# Substitutions in a nanobody against a transposase

The nanobody covers a stretch of β-sheet on its target, a transposase, where histidines and hydrophobic side chains lie beside an acidic patch and flanking loops. All structures here are computed rather than measured, as is every verdict on whether binding rises, falls or holds.

Target: MGYDLDSGAHSTYSLHYHLILTTKYRRGVLTEERTQFIHEVISGFTDNYGVELTNLDGEDDHVHILFRAKPTTDLVKFINTVKGATARRIRNEYADELKTELWGDSFWNDSYCLISTGQVSLDVLKQYVEDQRE

Starting nanobody: QLQLVESGGGLVQAGGSLRLSCTASGSYIVMGWFRQGPGKEREFVAYIFRSGRTTYYADSVKGRFTISRDNAKNTLYLQMNSLKSEDTAVYYCAAIYIEDGEWYDVWGKGTRVTVSS

Backbone model:
Amino acid sequence: MGYDLDSGAHSTYSLHYHLILTTKYRRGVLTEERTQFIHEVISGFTDNYGVELTNLDGEDDHVHILFRAKPTTDLVKFINTVKGATARRIRNEYADELKTELWGDSFWNDSYCLISTGQVSLDVLKQYVEDQRE
Amino acid sequence: QLQLVESGGGLVQAGGSLRLSCTASGSYIVMGWFRQGPGKEREFVAYIFRSGRTTYYADSVKGRFTISRDNAKNTLYLQMNSLKSEDTAVYYCAAIYIEDGEWYDVWGKGTRVTVSS
């Protein structure tokens, strides 16, 4: 029972998160166009997870994804979907350009950083895909 | 190995202002401020990402506090206006970086802010 929501979410049941994804080996493969494409991909499924995307930005080797979630949101499943869907879609959309830049490696670093409001420390979540399939 | 050093804390009257600084020895993806009030758990105050374009604030400080960074000087700032007694805390600078595929956090020792009525 009981929602120990941060003080900012008491009136709405919303929890606020910052997700940071880095490209494999910090490769500088993200452009403004590719970052906007990632934003569009994620926006297509946030409702299925009870997530509201509030901001997305980044540099050439990472994105930070700001979102609100319900206490019932399956964060691990959402983050796995974000990583898998964006990686598949960006490789398909920019296949010719990325072929030489990625050298056959995965798009995202396996680990990610998830920051939540109300926590006293930063949380780092690491997830490996056992068989490299979504 | 990496250091964050806070400064600028002190005693201030309610309604007053202070500016905290944090000098870093390196460049970080995210920097931010946390605070721990008397008898309370440490809580988030504000973050700023390396680009400087994206900031995030705890609801309790929105509109009163402004986070900024000067990447050329490796310095993080927190401008605190309209201070309240509830803002009394030790303020910690914190940062996140990634090295060899692993995420790390680093923390300063803190600077004390006391807001008197």

Numbering runs sequentially along each chain, not by an antibody scheme. Each trial alters the parent sequence, meaning the best nanobody so far.

## 1. Positions 96 and 101

Problem: Is the variant with leucine in place of Ile96 and alanine in place of Gly101 predicted to strengthen or weaken binding?

Solution: It is predicted to weaken it. Ile96 packs against target Cys113, Ile115 and Leu122, and Gly101 makes a backbone hydrogen bond to target Ser111. The variant has no reliable pose. Altered branching or lost backbone freedom could be responsible.

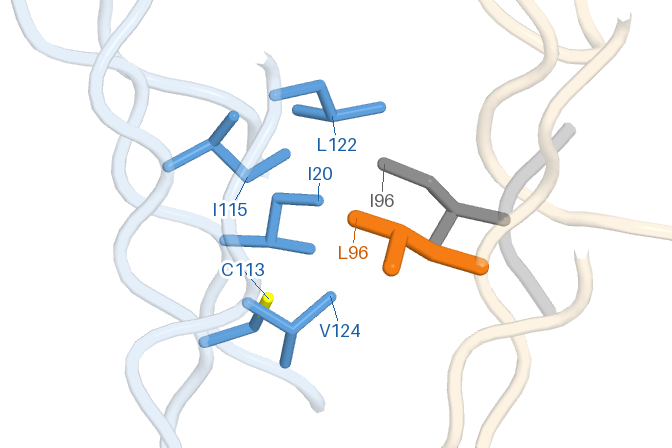
Leucine in place of Ile96 near target Cys113, Ile115 and Leu122, with the old side chain gray, the new orange and target residues blue. Dashes in these pictures mark polar contacts in a single prediction; the text follows the consensus of the predictions, so the two can differ.

## 2. Positions 49 and 54

Problem: Could asparagine in place of Phe49, with lysine in place of Thr54, boost affinity?

Solution: No, predicted binding falls. Phe49 rests on target His18, His64 and Leu66, while Thr54 meets that leucine and hydrogen-bonds to target Asp57. The variant cannot be placed confidently; it may miss the aromatic ring or lack room for lysine.

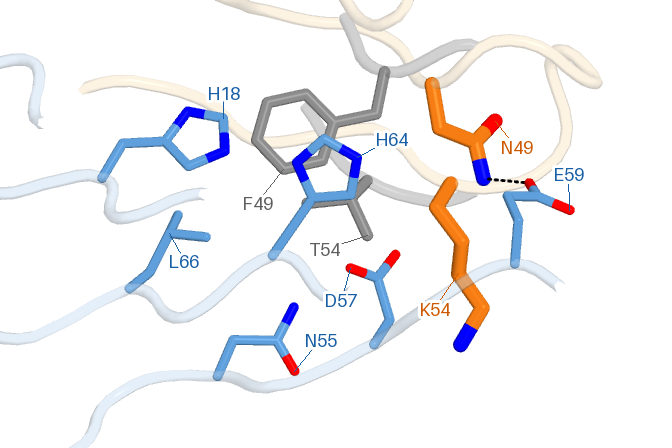
Asparagine in place of Phe49 and lysine in place of Thr54, near target His18, Asp57 and Leu66.

## 3. Positions 98 and 103

Problem: True or false: phenylalanine in place of both Ile98 and Trp103 strengthens binding.

Solution: False; predicted binding is essentially unchanged, and the parent sequence stays. Phe103 loses tryptophan's hydrogen bond to target Ser111 but still covers target Ile20, Thr22 and Ser111 through Cys113, suggesting that aromatic packing matters more. Residue 98 moves from target Arg26 to Asn109.

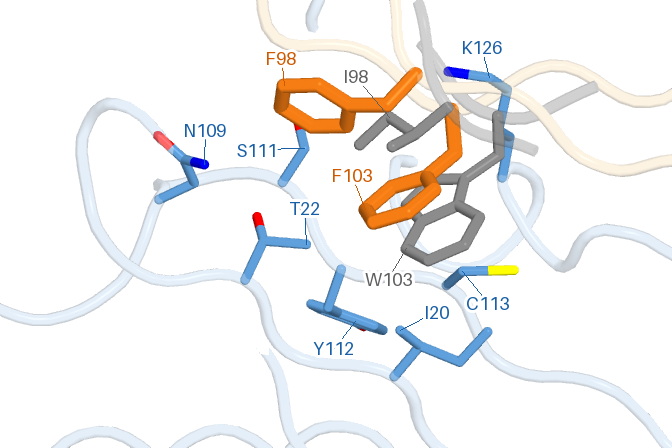
Phenylalanine in place of Ile98 and Trp103, near target Ile20, Asn109 and Tyr112.

## 4. Position 56

Problem: Does asparagine in place of Tyr56 damage binding?

Solution: It does; modelled binding suffers. Tyr56 lies against target His16, His18 and Thr117, hydrogen-bonding to the first. No dependable pose emerges with asparagine, which is probably too short to span these residues.

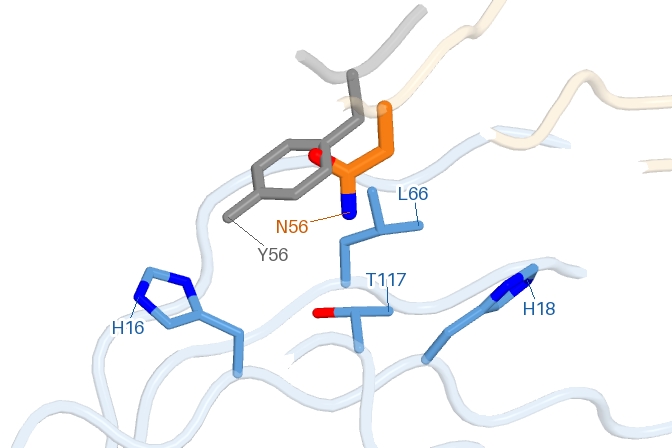
Asparagine in place of Tyr56, near target His16, His18 and Thr117.

## 5. Positions 50 and 103

Problem: Is tryptophan in place of Arg50, with threonine in place of Trp103, likely to hurt the interaction?

Solution: Yes, it is expected to hurt. Arg50 forms salt bridges with target Glu59 and Asp61, though it sits near the target's positive Arg26. The variant, whose pose is uncertain, gives up both that charge and the broad ring at 103, and either loss could matter.

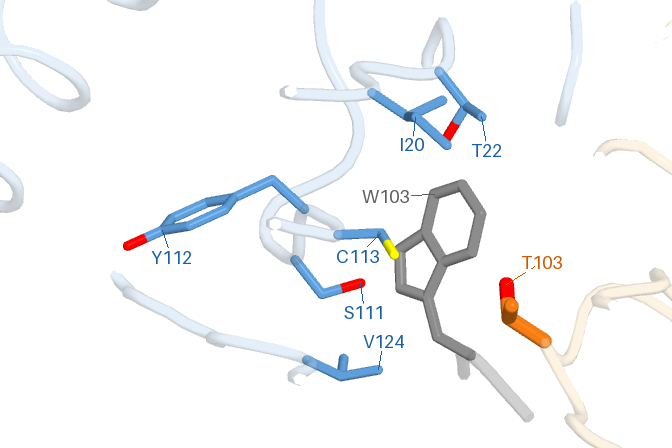
Threonine in place of Trp103, laid onto the parent's pose near target Ile20, Thr22 and Tyr112.

## 6. Positions 53 and 54

Problem: Is threonine in place of Arg53, with serine in place of Thr54, predicted to strengthen or weaken binding?

Solution: Neither; predicted binding stays about the same, and the pair is not kept. The shorter side chains surrender a salt bridge to target Asp57, hydrogen bonds to target Asp57 and Gly58, and contact with target Leu66. These interactions appear dispensable, perhaps because water competes for the polar groups.

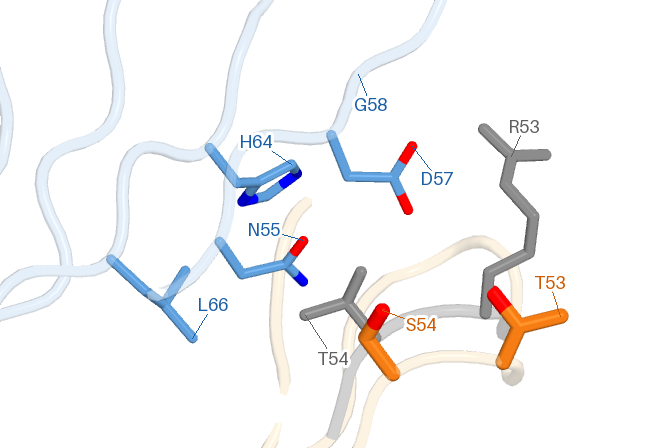
Threonine in place of Arg53 and serine in place of Thr54, near target Asn55, Asp57 and Gly58.

## 7. Position 47

Problem: Could leucine in place of Tyr47 boost affinity?

Solution: No, computed binding stays level, so tyrosine remains. Its ring presses on target His18, Ile115 and Leu122, whereas leucine only grazes the surface. The contacts do not explain why this costs so little.

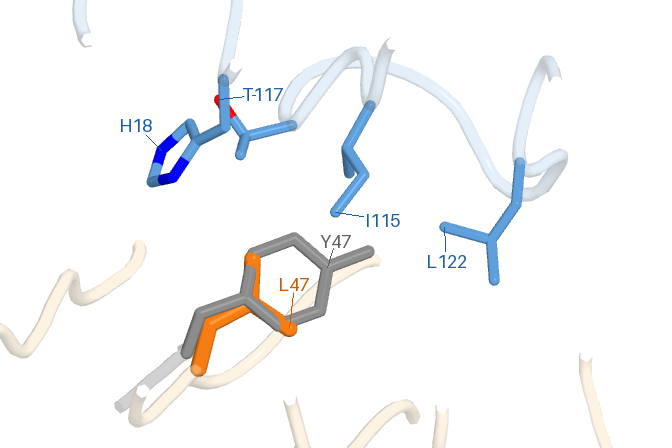
Leucine in place of Tyr47, near target His18, Ile115 and Thr117.

## 8. Positions 51 and 105

Problem: True or false: arginine in place of Ser51, with glutamate in place of Asp105, strengthens binding.

Solution: True, predicted binding improves, and both join the parent sequence. Position 51 loses its backbone hydrogen bond to target Glu59, and position 105 its faint contact with target Leu122. Binder Arg50 loses its bridge to Glu59, while binder Gly101 gains a backbone hydrogen bond to target Asn109. Extra positive charge may suit the acidic patch, but the contacts offer no clear explanation.

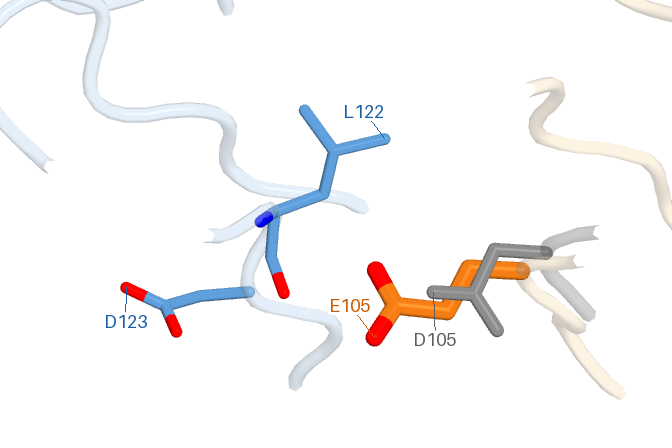
Glutamate in place of Asp105, near target Leu122 and Asp123.

## 9. Positions 29 and 47

Problem: Does glutamine in place of Ile29, with serine in place of Tyr47, damage binding?

Solution: It does; predicted binding suffers badly, and no trustworthy pose remains. In the parent, Ile29 sits against target Ile20 and His62, while Tyr47 hydrogen-bonds to target His18 and leans on target Thr117. The polar replacements plausibly strip packing from both spots.

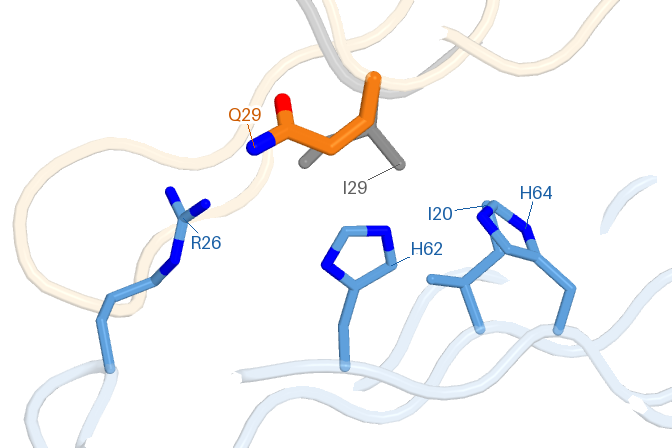
Glutamine in place of Ile29, laid onto the parent's pose near target Ile20 and His62.

## 10. Positions 50 and 98

Problem: Is serine in place of Arg50, with phenylalanine in place of Ile98, likely to hurt the interaction?

Solution: No, it is predicted to help, and both substitutions carry forward. Ile98 contacts target Thr22 and Arg26; Phe98 lies against target Arg26 and Asn109 and adds a backbone hydrogen bond to that arginine. Ser50 merely brushes target Glu59, giving up Arg50's bonds to target Asp57 and Gly58. An aromatic ring may suit the target's arginine, but neither substitution is tested alone.

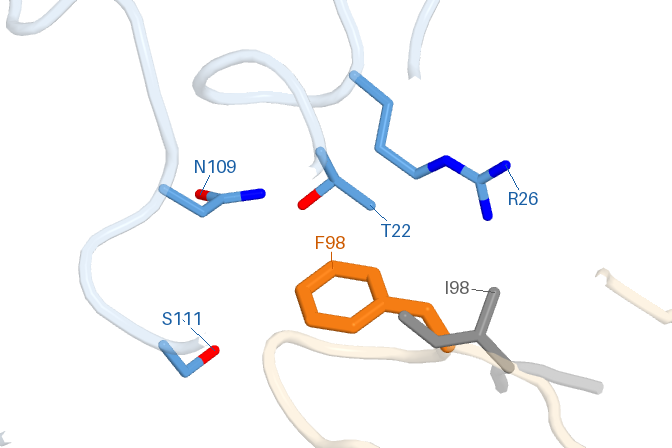
Phenylalanine in place of Ile98, near target Thr22, Arg26 and Asn109.

## 11. Positions 103 and 105

Problem: Is leucine in place of Trp103, with glutamine in place of Glu105, predicted to strengthen or weaken binding?

Solution: It is predicted to weaken it greatly. The nanobody shifts, residue 103 trades target Ile20 for Val124, and binder Phe98 loses its hydrogen bond to target Arg26. Gln105 gains packing and a hydrogen bond with target Leu122, which apparently cannot compensate. The missing aromatic ring is a plausible cause, though not an isolated one.

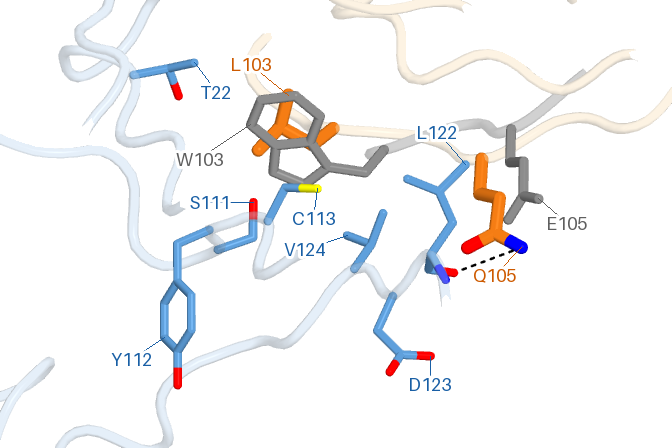
Leucine in place of Trp103 and glutamine in place of Glu105, near target Thr22, Tyr112 and Leu122.

## 12. Position 30

Problem: Could serine in place of Val30 boost affinity?

Solution: No, it reduces modelled binding. Both side chains only skim target His18, Ile20 and His64, so direct contacts do not explain the loss. Valine may help hold the neighboring binder loop in shape.

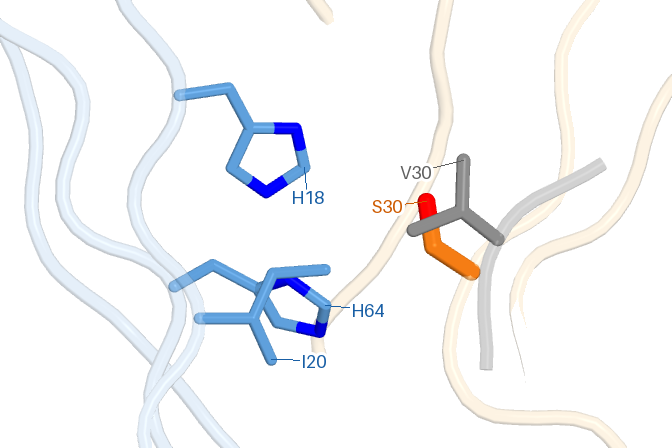
Serine in place of Val30, near target His18, Ile20 and His64.

## 13. Positions 29 and 50

Problem: True or false: serine in place of Ile29, with arginine in place of Ser50, strengthens binding.

Solution: False; predicted binding gets much weaker, with no convincing pose. Serine probably cannot reproduce Ile29's packing against target Ile20 and His62. Arginine replaces a light touch on target Glu59 and may contribute, but earlier parents accommodate it, which points toward position 29.

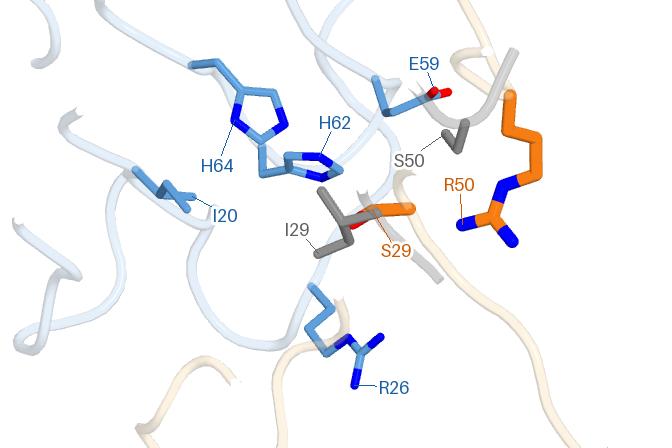
Serine in place of Ile29 and arginine in place of Ser50, near target Ile20, Glu59 and His62.

## 14. Positions 29 and 105

Problem: Does threonine in place of Ile29, with tryptophan in place of Glu105, damage binding?

Solution: It does; computed binding suffers. Thr29 still reaches target Ile20 but loses target His62. Glu105 grazes target Lys126, whereas tryptophan finds no steady partner. Threonine's branched shape may partly mimic isoleucine, though the two substitutions' effects cannot be separated.

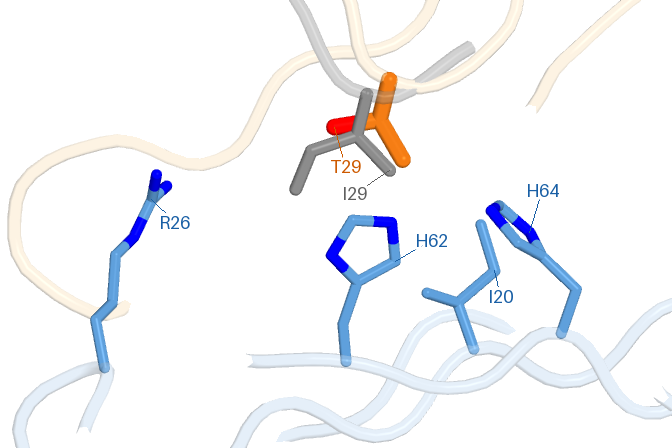
Threonine in place of Ile29, near target Ile20 and His62.

## 15. Position 28

Problem: Is threonine in place of Tyr28 likely to hurt the interaction?

Solution: No, it is expected to help, and it is kept. Neither residue makes lasting contact with the target, so the effect is presumably indirect. Elsewhere, binder Trp103 regains packing against target Ser111, and binder Arg51 loses a salt bridge to target Glu59.

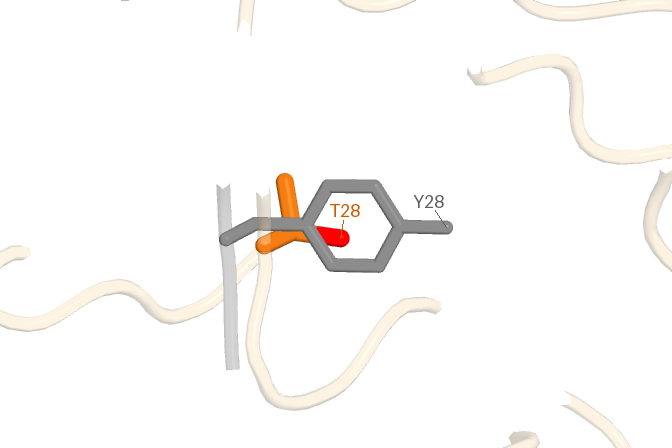
Threonine in place of Tyr28, with no target residue close enough to draw.

## What this target wants from a binder

The best design carries Thr28, Ser50, Arg51, Phe98 and Glu105. Its predicted binding is far better than the start's, with moderate confidence in the modelled interface.

Final nanobody: QLQLVESGGGLVQAGGSLRLSCTASGSTIVMGWFRQGPGKEREFVAYIFSRGRTTYYADSVKGRFTISRDNAKNTLYLQMNSLKSEDTAVYYCAAIYFEDGEWYEVWGKGTRVTVSS

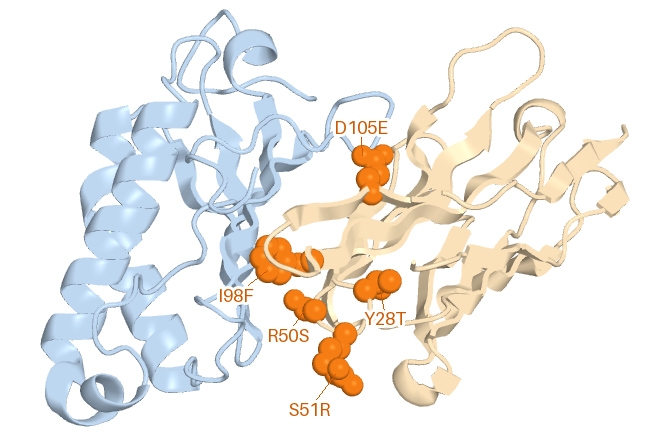
The final complex, with the target pale blue, the binder pale orange and side chains that differ from the start as orange spheres.

The predictions favor hydrophobic and aromatic cover across the sheet: Ile29 on target Ile20, Phe49 on target His18, His64 and Leu66, Tyr56 beside that leucine, and Ile96 on target Cys113, Ile115 and Leu122. They also favor an aromatic ring at binder position 103, over target Ile20, Thr22 and Tyr112, and Phe98 against target Arg26 when paired with Ser50. Away from close contacts, threonine is preferred to tyrosine at binder position 28, and valine to serine at 30.

Leucine is tolerated at binder position 47, and individual salt bridges to the acidic patch appear negotiable. What the predictions disfavor is trading packing side chains for smaller or more polar ones at binder positions 29, 49, 56 and 103, although among these only 56 is tested alone.